The target is the ATP synthase epsilon chain from Candidatus Lambdaproteobacteria.

Target sequence: MSLILEIITPKARMVEVETTEVTLPGELGELGVLAGHIPLLTSLKSGVLRYQSVKETKAFAIHFGFAEIFNNRVTVLAKEAEAGALIDGAHAQAEVQRLHEALNSCEKSSKEEAKLIQELTKAETRLLASKS

Starting minibinder: MEKEAIEALEKLKEKLEYLVEDFIESFENDDDDAEFERLVIKLLRRLIKRIEKRLGKVEKKEQ

Predicted structure:
């Protein structure tokens, strides 16, 4: 029993593959999907999407998305998606540190703070995806 | 109970509509594959309709 996973961004269909399991970064926590899953529509928070490919788990960093599960197909629509294998983990780690420091010195409750929080969430997600 | 379901569906629709805005903005800024863009827009519209249908069903049960 298998699933079809699609990951779609405005620029491309990033993924269309057959897999046995998909783990999604749901708003309430990780959501595991196997064949036979009931229909579901859900938003996704920034986080790591994982799926099984041959003998390994593949990962994508998802940065604000939406998922439909229907008829053994998982369709992910994301503003941005990056394959974990292509993410420079050292760069992502450095960005997390830089953004933490910037947040410590920025004016609280400012537009700059809100922007930095969004950037930090993205950098942390990219770092997590690079380690898979 | 119905109030919580309506609020959850409205929040879900709001998040999808925000995502649709991002997709449309990207399509307008990029002279990309027109067929791909058309298929994605069709998918996005279908998803919005599914949420609206679920919202309508919950609202009718409340009455």
């Amino acid at each position: 029993m298998s699933l079809i996973l699609e990951i779609i961004t405005p620029k491309a269909r990033m993924v269309e593959v057959e897999t046995t399991e998909v783990t999604l970064p749901g708003e309430l926590g990780e959501l595991g999907v196997l064949a036979g899953h009931i229909p579901l529509l859900t938003s996704l928070k920034s986080g790591v999407l994982r799926y099984q490919s041959v003998k390994e788990t593949k990962a994508f960093a998802i940065h604000f998305g939406f998922a439909e599960i229907f008829n053994n197909r998982v369709t992910v629509l994301a503003k941005e998606a990056e394959a974990g294998a292509l993410i420079d983990g050292a760069h992502a780690q450095a960005e997390v540190q830089r953004l933490h420091e910037a947040l410590n010195s920025c004016e609280k409750s400012s537009k700059e703070e809100a922007k930095l929080i969004q950037e930090l969430t993205k950098a942390e997600t990219r770092l997590l995806a690079s380690k898979s | 109970m119905e109030k919580e379901a309506i609020e959850a569906l409205e929040k879900l629709k709001e998040k999808l509509e925000y995502l649709v805005e991002d997709f449309i903005e990207s399509f307008e800024n990029d002279d990309d594959d027109a067929e791909f863009e058309r298929l994605v827009i069709k998918l996005l519209r279908r998803l919005i309709k599914r949420i609206e249908k679920r919202l309508g069903k919950v609202e009718k049960k409340e009455q």

All structures and binding effects here are computed predictions, untested at the bench.

Problem 1. Binder L12, in helix 1, packs against target L41, T42, S43 and F66. F36, in helix 2, covers target I8, K11, A12 and R13, while loop residue D32 has no steady partner. What do L12→Y, D32→E and F36→I do?

Solution. The modelled interaction gets far weaker, with no reliable pose. Tyrosine may crowd its site, or isoleucine may cover too little of the surface the ring occupied.

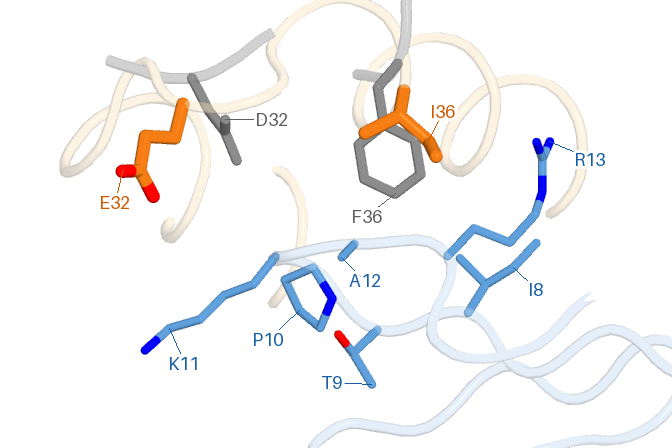
Binder F36→I and D32→E, overlaid on the earlier pose near target I8 through R13, with old side chains gray, new ones orange and target residues blue. Throughout, dashed lines are the polar contacts of just the one model drawn; the discussion ignores those that don't recur across predictions.

Problem 2. In binder helix 2, L44 touches target L77 and R50 forms a salt bridge with target E68. How does the starting design fare with L44→F and R50→V?

Solution. A stronger modelled interaction makes this the running best. F44 keeps the L77 contact, V50 packs against target L41, and binder R46 now pairs with E68. Extra hydrophobic packing with a salt bridge retained may explain the gain, though neither mutation is isolated.

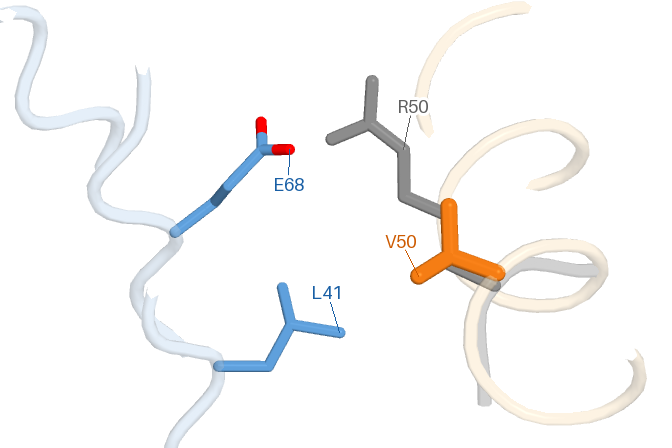
Binder R50→V beside target L41 and E68.

Problem 3. In helix 1, binder L16 touches target F66, and F23 lies against target I8, T9, P10, L77 and A78. What follows from L16→I and F23→Y?

Solution. The modelled interaction is much weaker, and the binder's placement becomes uncertain. Isoleucine branches close to the backbone and might fit F66 poorly, but tyrosine could also contribute.

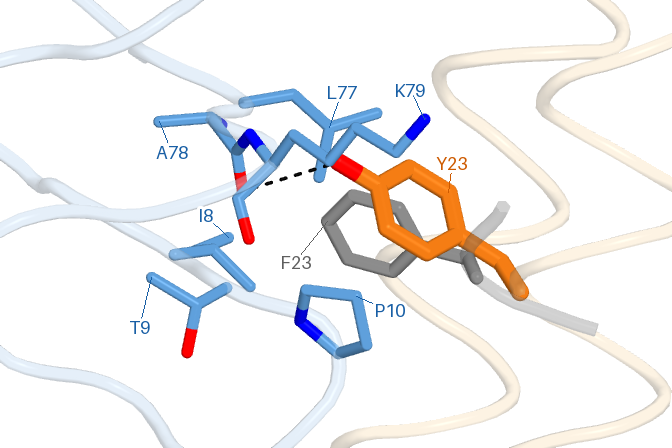
Binder F23→Y among target I8, P10, L77 and A78.

Problem 4. Binder D22 rests against target K79, R46 pairs with target E68, and I51 grazes target L41 and F66. What about D22→E, R46→K and I51→N?

Solution. This design has a far weaker modelled interaction and no dependable pose. Charges are preserved, so altered reach, or polar asparagine beside a hydrophobic patch, may be responsible.

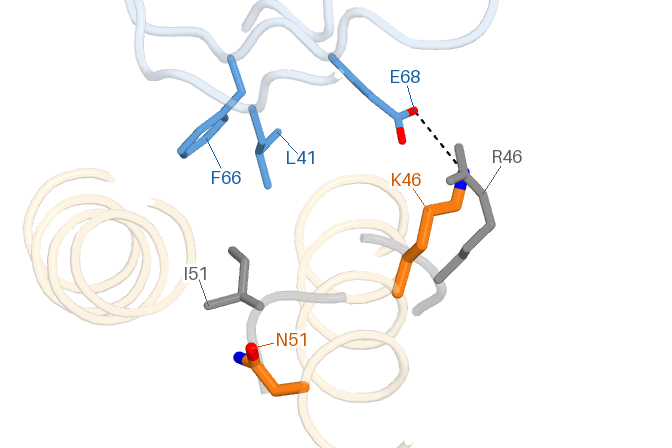
Binder R46→K and I51→N near target L41, F66 and E68.

Problem 5. Binder L47, in helix 2, contacts target F66 and E68. What happens when L47→F accompanies F23→Y, beside target P10?

Solution. The modelled interaction weakens sharply, leaving the pose unresolved. Enlarging two interface residues could disturb the fit.

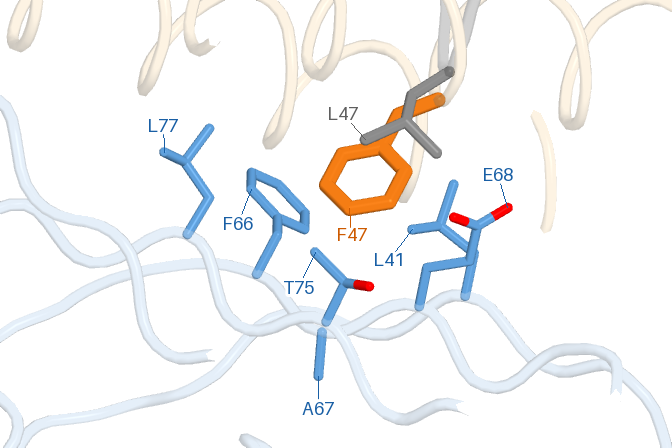
Binder L47→F near target L41, F66, E68 and L77.

Problem 6. Binder L12 and L47 both touch target F66, and R46 pairs with target E68. How do L12→I, R46→Y and L47→I fare?

Solution. No trustworthy pose emerges from a much weaker modelled interaction. Tyrosine cannot form the salt bridge, and the isoleucines may pack differently despite matching leucine in size.

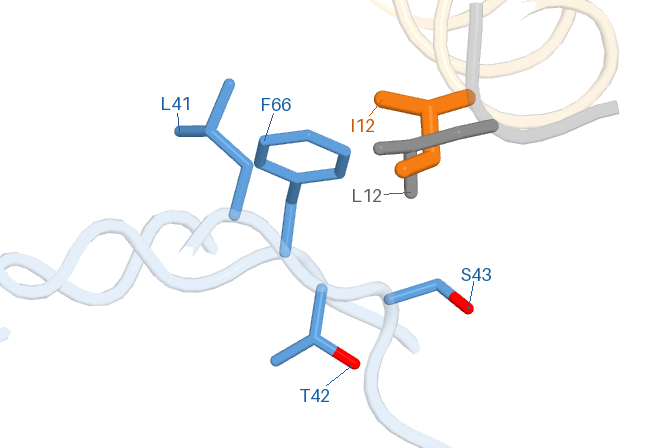
Binder L12→I, overlaid on the earlier pose beside target L41, T42, S43 and F66.

Problem 7. Binder V40, in helix 2, only brushes target I8. What if V40→T joins F23→Y and L47→F, beside target P10 and F66 respectively?

Solution. Again the modelled interaction is far weaker and the placement uncertain. Adding threonine does not rescue the pair from design 5.

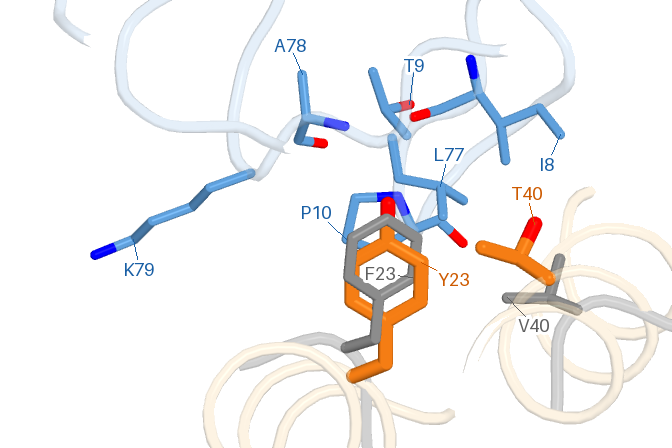
Binder F23→Y and V40→T, overlaid on the earlier pose near target I8, P10 and L77.

Problem 8. Binder D32 lacks a steady contact, while F23 sits between target I8 and A78. What do F23→Y and D32→M give?

Solution. The modelled interaction is about unchanged, so design 2 remains the running best. Y23 keeps the ring's packing and hydrogen-bonds to the backbone of target I8 and A78. M32 reaches target P10 and K11, and binder Y18 touches target F64. Tyrosine can therefore fit, although these added contacts bring no clear gain.

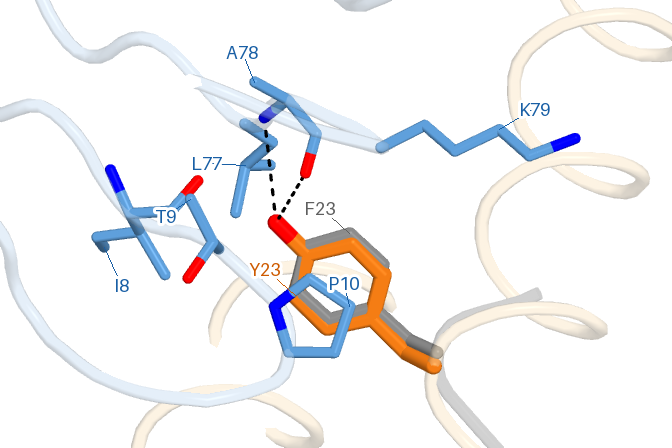
Binder F23→Y beside target I8, P10 and A78.

Problem 9. Binder F23 and S26, in helix 1, both touch target P10, and K53 in helix 2 has no steady partner. What results from F23→Y, S26→T and K53→R?

Solution. The modelled interaction becomes far weaker, without a credible pose. The earlier contacts offer no clear explanation for such modest changes costing so much.

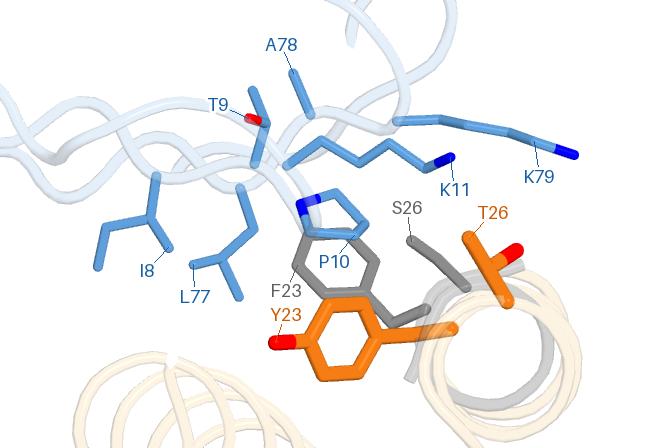
Binder F23→Y and S26→T around target P10, K11 and A78.

Problem 10. Binder R46 pairs with target E68, and V50 rests on target L41. What is the effect of R46→K and V50→W?

Solution. A much weaker modelled interaction leaves the docking uncertain. Tryptophan may be too bulky, or lysine may not reproduce arginine's geometry.

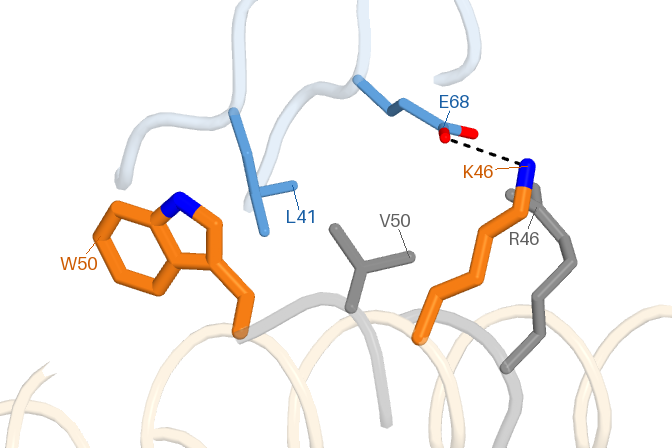
Binder R46→K and V50→W beside target L41 and E68.

Problem 11. Binder F23, R46 and V50 meet target P10, E68 and L41 respectively. How do F23→L, R46→I and V50→D fare?

Solution. The modelled interaction is far weaker and has no settled pose. Losing a ring and a salt bridge while placing an acid near E68 could each contribute.

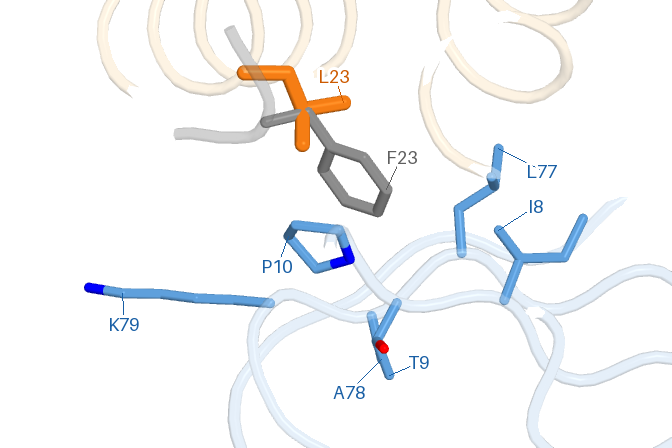
Binder F23→L, overlaid on the earlier pose among target I8, P10, L77 and A78.

Problem 12. Binder F23 packs against target I8, which V40 grazes. What do F23→Y and V40→T do by themselves?

Solution. They greatly weaken the modelled interaction, and no reliable pose is found. Since tyrosine fits in design 8, threonine's polarity is a suspect, though that design also carries M32.

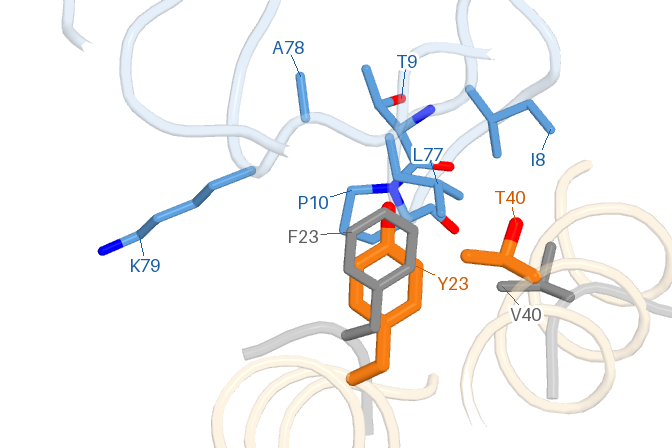
Binder F23→Y and V40→T, overlaid on the earlier pose near target I8, P10 and A78.

Problem 13. Binder S26 touches target P10, V40 brushes target I8, and L47 contacts target F66 and E68. What comes of S26→T, V40→T and L47→F?

Solution. The modelled interaction is far weaker, although a pose survives. Both threonines keep the old contacts, and F47 adds target L41 and L77. Binder K15 also reaches F66, and I51 packs on L41. These contacts do not explain the loss, and more touching evidently need not mean a better fit.

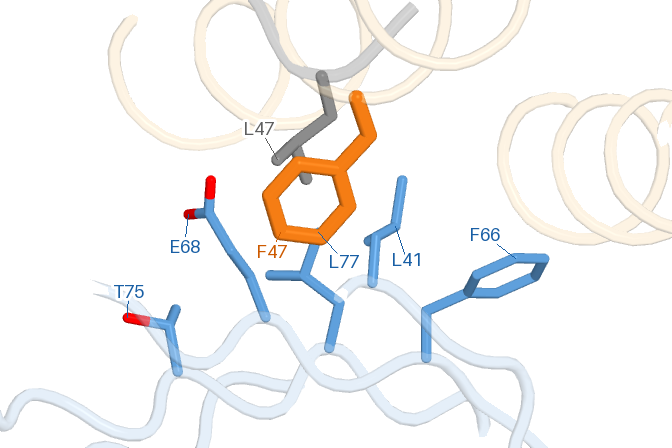
Binder L47→F among target L41, F66, E68 and L77.

Problem 14. Binder Y18 in helix 1 and L39 in helix 2 have no steady partners, while F23 packs against target I8, P10 and A78. What do Y18→E, F23→Y and L39→E do?

Solution. The modelled interaction gets stronger, and all three mutations enter the running best. Y23 hydrogen-bonds to the backbone of I8 and A78, E39 grazes target R13, and E18 has no steady contact. The hydroxyl may anchor the ring, while the glutamates may suit exposed positions or attract nearby positive charges. Tyrosine brings no gain in design 8, so it cannot take sole credit.

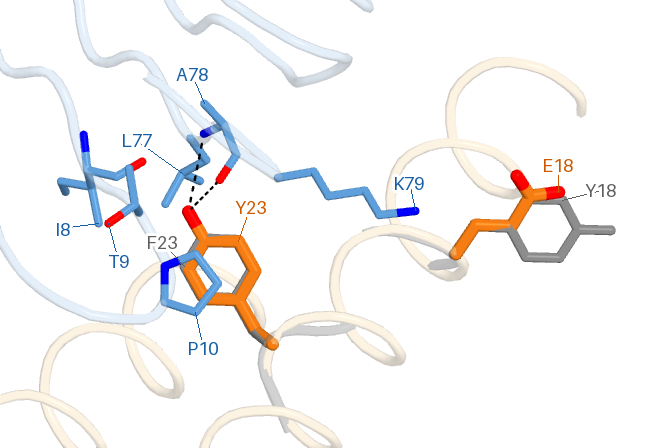
Binder F23→Y and Y18→E, shown with target I8, P10, A78 and K79.

Problem 15. Binder Y23 bonds to the target backbone at I8 and A78, and F27 in helix 1 packs against target P10. What follows from Y23→F and F27→L?

Solution. The modelled interaction weakens. F23 still packs but cannot make the hydrogen bonds, and L27 only skims P10. The salt bridge from binder D30 to target K11 also disappears. Any of these losses could matter.

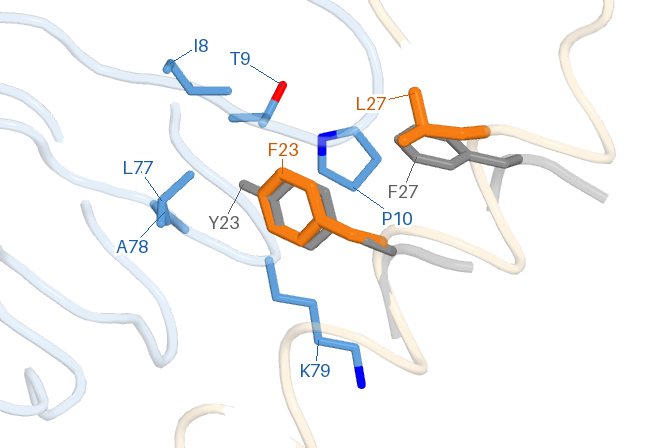
Binder Y23→F and F27→L near target I8, P10 and A78.

Problem 16. Binder S26 touches target P10, and L47 contacts target F66 and E68. How does the running best respond to S26→T and L47→F?

Solution. The result is a weaker modelled interaction. T26 keeps P10, while F47 gains target L41 and L77 but loses F66. Binder K15 shifts from target S43 to F66, L12 loses L41, and F27 loses P10. The larger ring may nudge the helices out of place, though threonine could contribute.

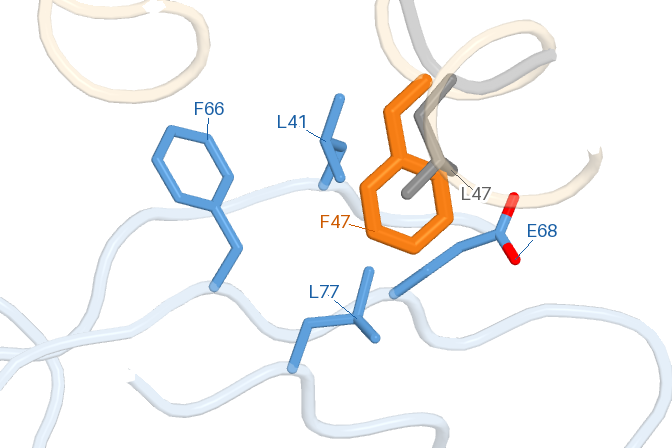
Binder L47→F beside target L41, F66, E68 and L77.

Problem 17. Binder loop residue D30 pairs with target K11, and A34 in helix 2 has no steady partner. What do D30→E and A34→P change?

Solution. The modelled interaction stays about level, and neither mutation is kept. E30 preserves the salt bridge. P34 has no steady contact and is probably tolerated because it lies near the start of its helix.

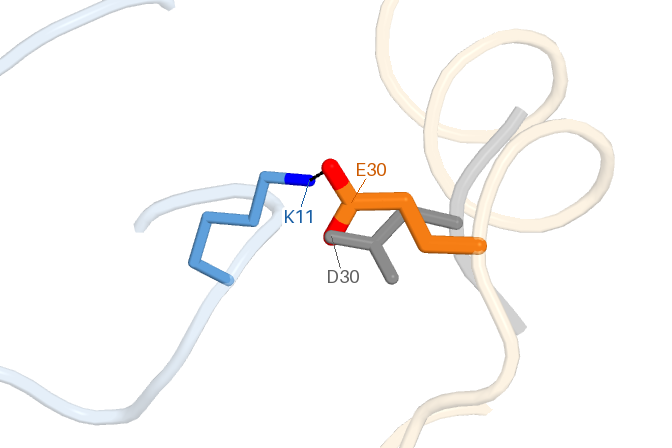
Binder D30→E beside target K11.

The best overall is design 14, carrying Y18→E, F23→Y, L39→E, L44→F and R50→V. Its modelled interaction is far stronger than the starting design's, and its interface is predicted with confidence.

Final sequence: MEKEAIEALEKLKEKLEELVEDYIESFENDDDDAEFEREVIKLFRRLIKVIEKRLGKVEKKEQ

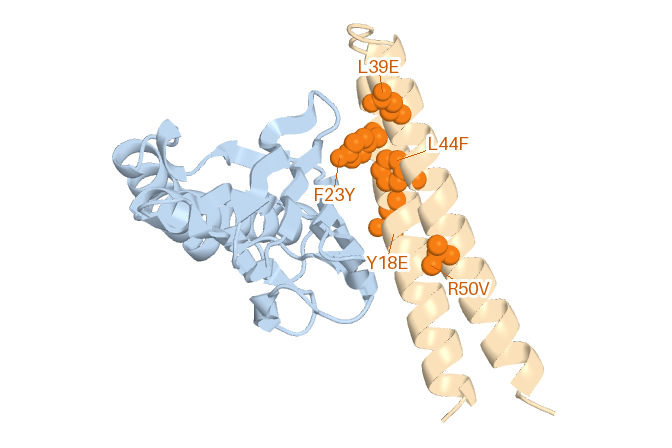
The final complex, with the target pale blue, the binder pale orange and side chains changed from the start as orange spheres.

The predictions favor hydrophobic coverage of target L41, F66 and L77, supplied by binder L12, L16, L19, L43, F44, L47, V50 and I51. Around target I8 through R13, they favor aromatic rings at binder 23, 27 and 36. Tyrosine at 23 can also bond to the target backbone, although its success depends on the accompanying mutations.

Complementary charges complete the predicted interface: binder K15 with target E27, D22 with K79, D30 with K11, and R46 with E68. Glutamate also serves at binder 30 and is accommodated at 18 and 39, which make little or no contact.

The predictions argue against replacing binder L12, R46 or L47, placing threonine at 26 or 40, or making 50 bulky or acidic. Each warning rests on combined mutations, so it applies more firmly to those combinations than to any single residue.